# Editing a minibinder against a DUF2442 domain-containing protein

Target, from a Pseudomonadota bacterium (possibly one domain of the protein): MKLRIHHQELRFRLSAKDLDLLSSQKEIKEELKFSPTTKWTYSLKLSQSADQTGPELKATLPRIEMLLPEVQFQNWLQGPEIEWSYSQPEPELNILIEKDLK

Starting binder, 63 residues: SKPPSFMARLYRAFTPSYEEAMSELRESGSEEDEEIAENLRKMAEFIREAERDPDNASFEFEA

Modelled complex:
């Protein structure tokens, strides 16, 4: 799974394997190691909360966690659209989640 | 006061993480891993860009 951060935009790019893992395991997590003990993590996690209106960033750096409403994820996964986008107002962020099905 | 932007928060977190990692690797006396070396290079590049303008800096996480 790839994450690009640029100009207040977070773009997650998921392979077919990443999508299968997220759908089955409800979570996909990656580690970025800078030394044996210094690391950052980024993850997507499916949320079952009925109150969530869209993807939600929980940034407790060095942890980056994105909560995805499971119903919206499944609708997007089963649909024809490659990109799922959401504009978070505070902090201001554009969230993009892409299928990388090649 | 308004909370800092996500990019400003990212920059503030990257600098001490970079310094901690470099200190640890210096004590070990060797660069042990190509993945670690590439990640440190990307982090250093982001820090340099963000010193000029945090909102125009970019970082790509690959695993």
């Amino acid at each position: 799974m790839k994450l690009r951060i640029h100009h207040q935009e977070l773009r997650f790019r998921l392979s077919a394997k990443d999508l299968d893992l997220l759908s089955s395991q409800k979570e996909i997590k990656e580690e970025l190691k800078f030394s044996p003990t210094t690391k950052w993590t980024y993850s997507l996690k499916l949320s079952q909360s009925a109150d969530q209106t869209g993807p939600e960033l929980k940034a407790t750096l060095p942890r980056i966690e994105m909560l995805l409403p499971e119903v919206q994820f499944q609708n997007w996964l089963q649909g024809p659209e490659i990109e799922w986008s959401y504009s978070q107002p505070e902090p201001e962020l554009n969230i993009l989640i892409e299928k990388d099905l090649k | 006061s308004k909370p800092p932007s996500f990019m400003a928060r990212l920059y503030r977190a990257f600098t001490p993480s970079y310094e901690e990692a470099m200190s640890e690797l210096r004590e070990s006396g060797s660069e042990e891993d190509e993945e670690i070396a590439e990640n440190l290079r990307k982090m250093a590049e982001f820090i340099r860009e963000a010193e000029r303008d945090p909102d125009n800096a970019s970082f790509e996480f690959e695993a």

The site consists mostly of target strands. The binder's first helix lies against target I5, W40 and the S35–T38 stretch, its second helix covers target L32–F34, and a short binder strand pairs with target L3 and I5.

All structures here are computed, and each effect comes from comparing predicted interfaces, not from measurement. Each step edits the incumbent, the best design so far. Residues belong to the binder unless marked as the target's.

## Step 1: E24D, E32V, P54I

E24, in the first helix, hydrogen-bonds to target S35 and T37, while loop residues E32 and P54 have no steady target contact. The predicted effect on binding is strongly unfavorable. The variant cannot be placed reliably, and no single edit can be blamed.

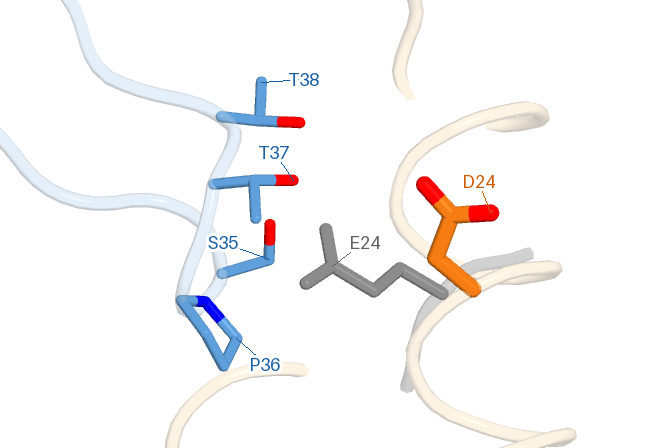
E24D overlaid on the incumbent's pose near target S35–T38, with the old side chain gray, the new one orange and target residues blue. Here and below, any dashes link polar atoms that lie close in one sampled model; only those that persist from model to model count as bonds in the text.

## Step 2: M7S, L40I, S58K

M7, in the first helix, touches target I5 and Q8; L40, in the second, touches target F34; loop residue S58 meets target H6. These edits are likely neutral for binding and are not kept. S7 hydrogen-bonds to the backbone of target H7, and I40 retains the F34 contact. K58 brings positive charge near target R4, so gains and losses may cancel.

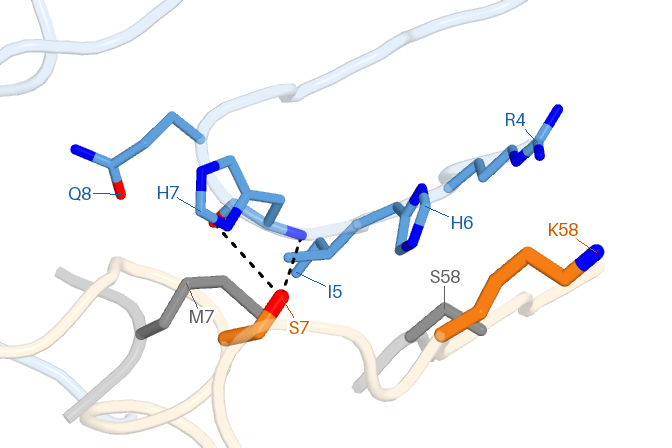
M7S and S58K beside target R4–Q8.

## Step 3: R9F, A21I, F59Y

In the first helix, R9 hydrogen-bonds to the backbone of target A59, and A21 sits against target F34 and T38. Strand residue F59 pairs with target I5 and touches target L32. The model expects greatly diminished binding and finds no dependable pose. Phenylalanine cannot make arginine's side-chain hydrogen bond, but crowding from the other edits is also plausible.

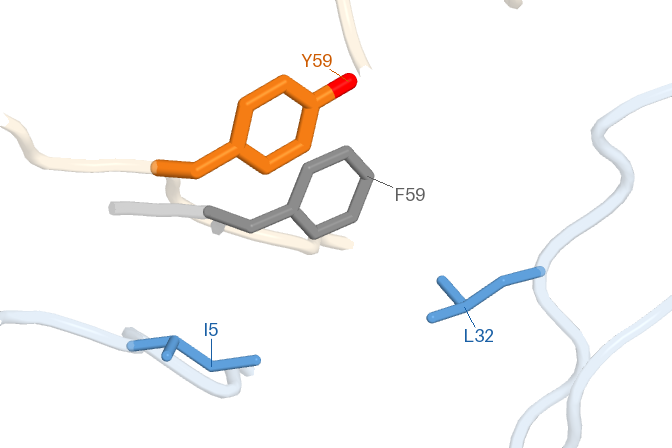
F59Y with target I5 and L32.

## Step 4: F14V, D55N, F61V

F14, in the first helix, rests on target W40, and loop residue D55 hydrogen-bonds to target H7 and Q8. Strand residue F61 nestles among target L3, I5, L32, W40, Y42 and I64. The predicted call is strongly unfavorable, with the pose uncertain. Replacing both aromatic rings with valine probably leaves hydrophobic space unfilled, though neither edit is isolated.

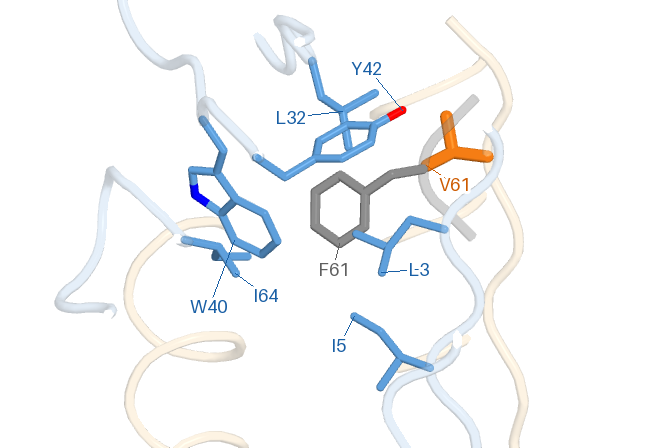
F61V among target L3, I5, L32, W40, Y42 and I64.

## Step 5: L40E

L40 helps the second helix cover target F34. Glutamate here is likely detrimental to binding, and no trustworthy pose emerges. A charge is presumably costly against this aromatic ring, whereas hydrophobic isoleucine keeps the contact in step 2.

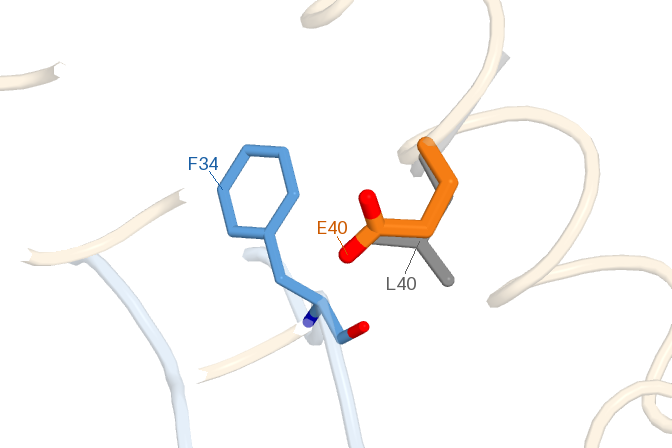
L40E next to target F34.

## Step 6: N39E

N39, in the second helix, touches target L32 and F34 and hydrogen-bonds to the backbone of target K33. The model expects much weaker binding and cannot settle on a placement. Asparagine's amide can donate a hydrogen bond and glutamate's carboxylate cannot, which may explain the loss.

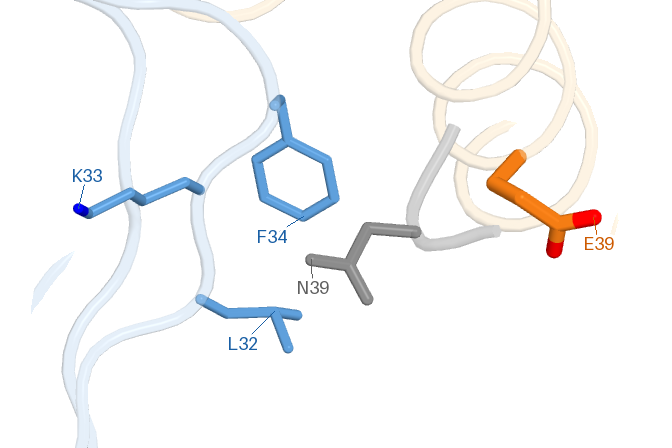
N39E overlaid on the incumbent's pose near target L32, K33 and F34.

## Step 7: M7E

M7 lies against target I5 and Q8 without hydrogen-bonding. The predicted effect of glutamate is strongly favorable, and this variant becomes the incumbent. E7 keeps both contacts and adds hydrogen bonds to the target's Q8 side chain and H7–Q8 backbone, while D55 gives up its bond to Q8. The carboxylate probably anchors this loop more fully than the short serine of step 2.

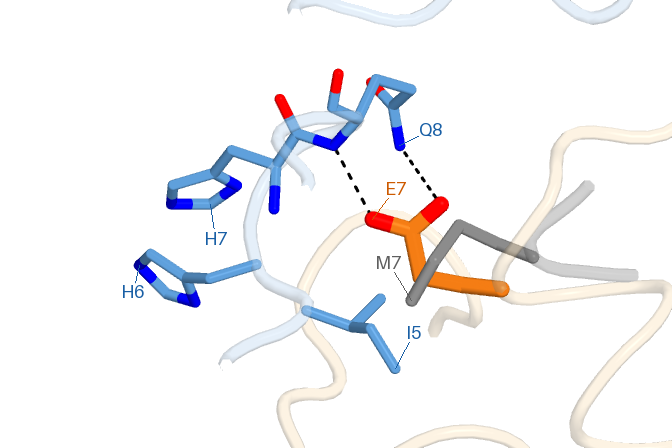
M7E beside target I5, H6, H7 and Q8.

## Step 8: A21V, E24S, F61L

A21 faces target F34 and T38, E24 bonds to target S35 and T37, and F61 fills the hydrophobic pocket by target L3 and Y42. Together the edits are likely very detrimental to binding, and the pose is unresolved. Added bulk at 21, shorter reach at 24 or the missing ring at 61 could each contribute.

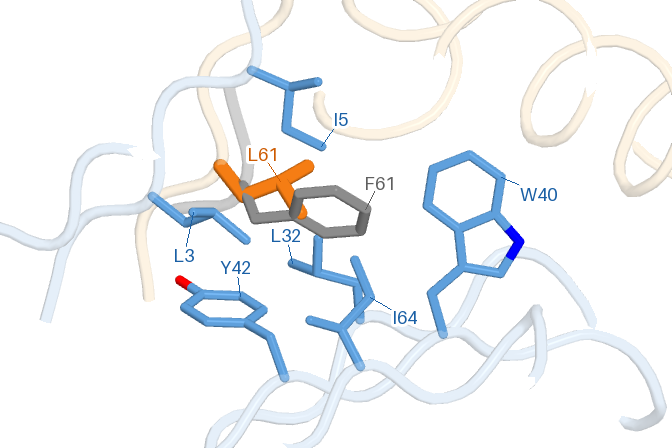
F61L among target L3, I5, L32, W40, Y42 and I64.

## Step 9: F14L

F14 lays its ring against target W40. With leucine, the model expects greatly diminished binding and offers no reliable pose. Hydrophobicity alone seems insufficient, perhaps because tryptophan favors a broad aromatic partner.

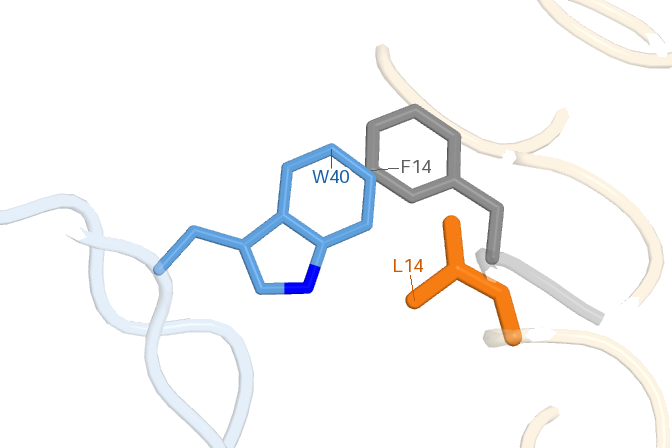
F14L next to target W40.

## Step 10: L10F, A21D, E60G

L10, in the first helix, touches target W40, and A21 touches target F34 and T38. Strand residue E60 only grazes target K2–R4. The predicted call is strongly unfavorable, with no credible placement. Possible causes include crowding at 10, a charge beside target F34 and a strand loosened by glycine.

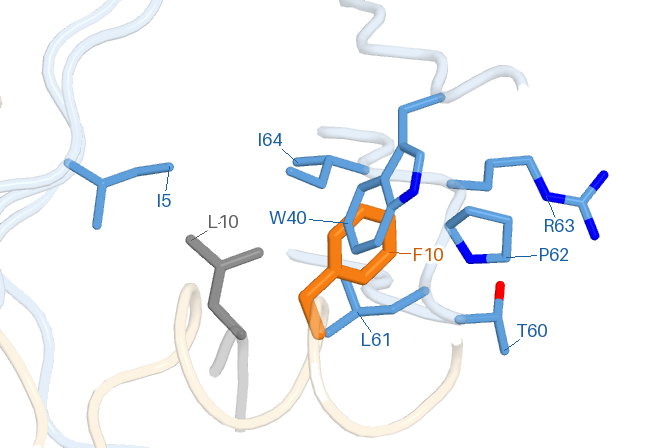
L10F overlaid on the incumbent's pose near target I5, W40 and T60–I64.

## Step 11: M43A

M43, in the second helix, contacts target F34. Alanine is likely detrimental to binding. A43 still reaches F34, but the first helix shifts its contacts: L10 leaves target W40, and R9 trades its bond to target A59 for a salt bridge with target E90. Methionine's bulk may help support both helices in place.

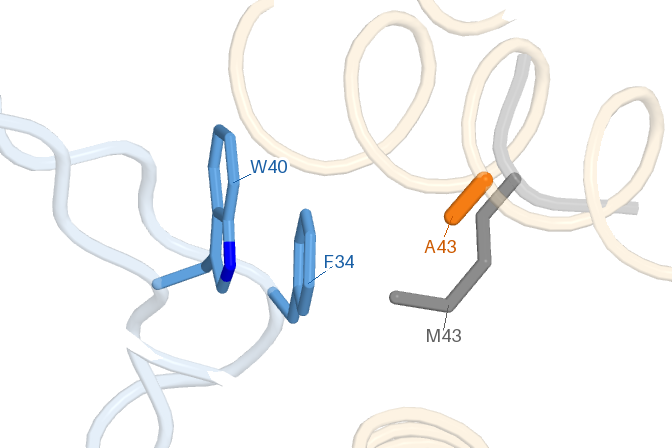
M43A with target F34 and W40.

## Step 12: E24D, S28R, E62D

E24 bonds to target S35 and T37 and touches target P36. S28, further along the helix, has no steady target contact, and loop residue E62 meets target K2. The model expects improved binding, and all three edits join M7E in the incumbent.

D24 preserves the hydrogen bonds, R28 takes over the P36 contact, D62 stays against K2, and A63 gains contact with target Y42. Credit cannot be divided, but aspartate at 24 is evidently compatible with the site, which points toward E32V or P54I in step 1.

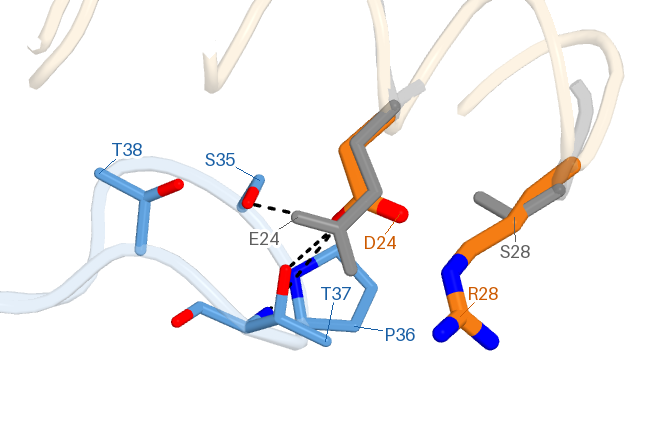
E24D and S28R beside target S35–T38.

## Step 13: S17T

S17, in the first helix, touches and hydrogen-bonds to target W40. The predicted call for threonine is neutral, so serine stays. T17 keeps the bond and adds contact with target F34, suggesting that the hydroxyl matters more than the extra methyl group.

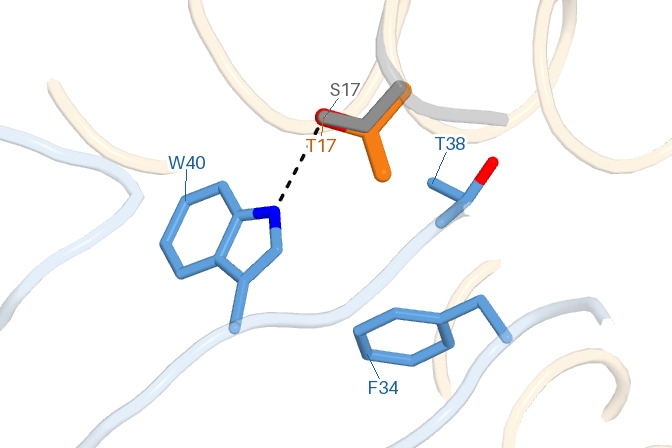
S17T with target F34, T38 and W40.

## Step 14: A13L

A13, in the first helix, fits against target W40 and L61. Leucine is likely very detrimental to binding. L13 retains only the L61 contact, E7 loses its bond to the target's Q8 side chain, and R9 loses its bond to target A59. The larger side chain probably wedges the helix out of position.

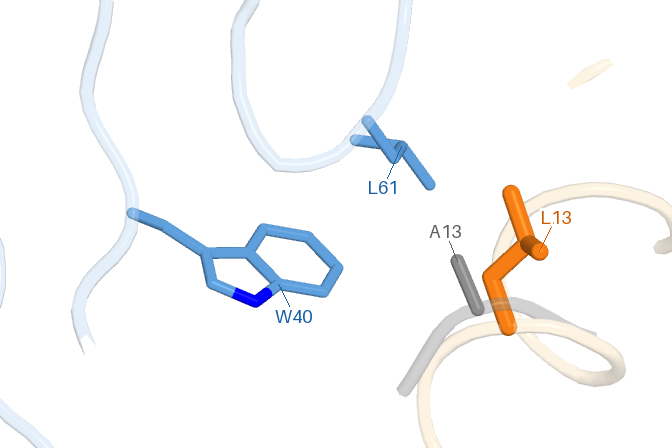
A13L with target W40 and L61.

## Step 15: F14L

The edit to F14, a partner of target W40, is repeated on the newer incumbent. The model again expects greatly diminished binding. This time there is a pose: L14 touches target W40 and P62, but L10 and A13 both lose W40, and R9 swaps target A59 for target E90. The phenyl ring seems to seat its neighbors around the tryptophan.

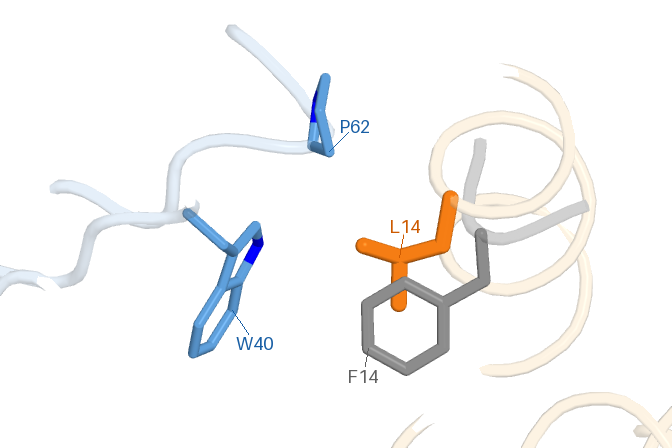
F14L with target W40 and P62.

## Step 16: E20A, N56S, D62V

E20, in the first helix, brushes target T38. In the loops, N56 hydrogen-bonds to target H7 and D62 touches target K2. The predicted effect is neutral, and the incumbent stands. A20 and V62 keep similar contacts, S56 loses the hydrogen bond, and both F61's backbone bond and A63's contact with target Y42 disappear. These peripheral interactions appear dispensable in this combination.

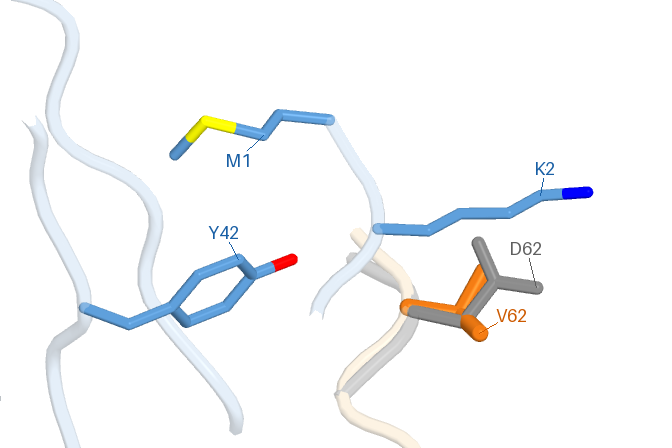
D62V with target M1, K2 and Y42.

## Step 17: L10M, D55G, S58R

L10 touches target W40, D55 meets target Q8 and bonds to it through the binder backbone, and S58 touches target H6. The edits are likely very detrimental to binding. M10 contacts target I5 instead of W40, G55 bonds to target H7, and E7 loses its bond to the target's Q8 side chain. R58 puts like charge near target R4, but so does K58 in the neutral step 2, so repulsion alone is a doubtful explanation.

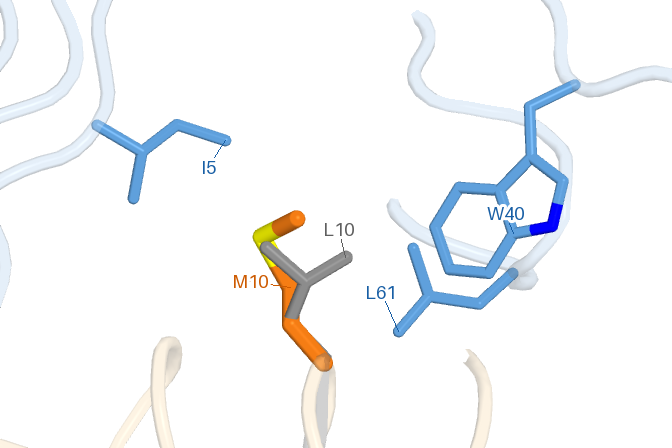
L10M with target I5, W40 and L61.

## Step 18: S17F

S17 offers its hydroxyl to target W40. With phenylalanine, the model expects diminished binding. F17 spreads across target F34, T38, K39 and W40 but cannot make the hydrogen bond, and R9 again loses its bond to target A59. Broader contact apparently does not replace the close polar fit shared by serine and threonine.

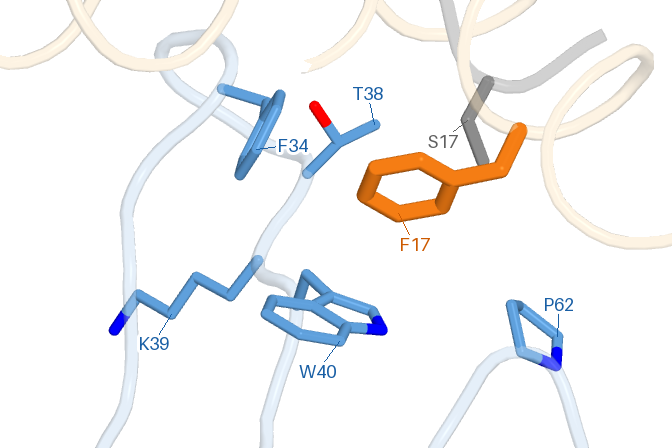
S17F with target F34, T38, K39, W40 and P62.

## The resulting design

The best design is that of step 12, carrying M7E, E24D, S28R and E62D. Its interface is modelled with confidence, and its predicted binding is far better than the start's.

Final sequence: SKPPSFEARLYRAFTPSYEEAMSDLRERGSEEDEEIAENLRKMAEFIREAERDPDNASFEFDA

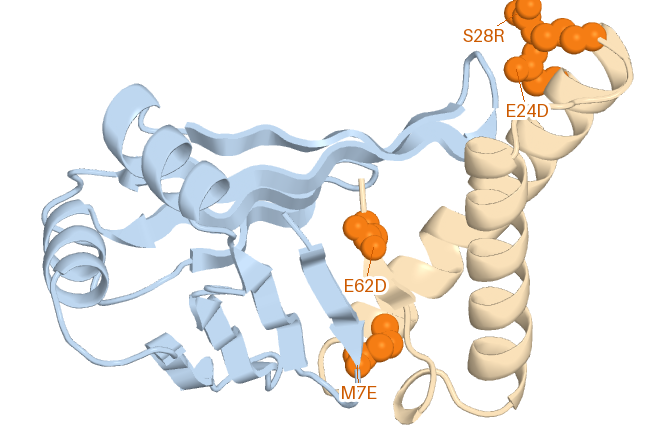
The final complex, with the target pale blue, the binder pale orange and side chains that differ from the start as orange spheres.

## What this target wants

The predictions favor a close fit around target W40: aromatic F14, small A13 and a small hydroxyl side chain at 17. Around target F34, they favor hydrophobic L40, bulky M43 and the amide of N39. F6, L10, A21 and the strand's F59 and F61 complete the modelled core, although none is tested alone.

At the edges, the clearest predicted gain is glutamate at 7, bonding to target H7 and Q8. An acidic residue at 24 suits target S35 and T37, and R28 and D62 are favored as a set with D24. Positions 20, 56 and 62 look tolerant.

The predictions disfavor glutamate at 39 or 40, large side chains at 13 or 17, and trimming F14 or M43. Added contacts are not enough when they displace the first helix, which often shows as R9 losing its bond to target A59.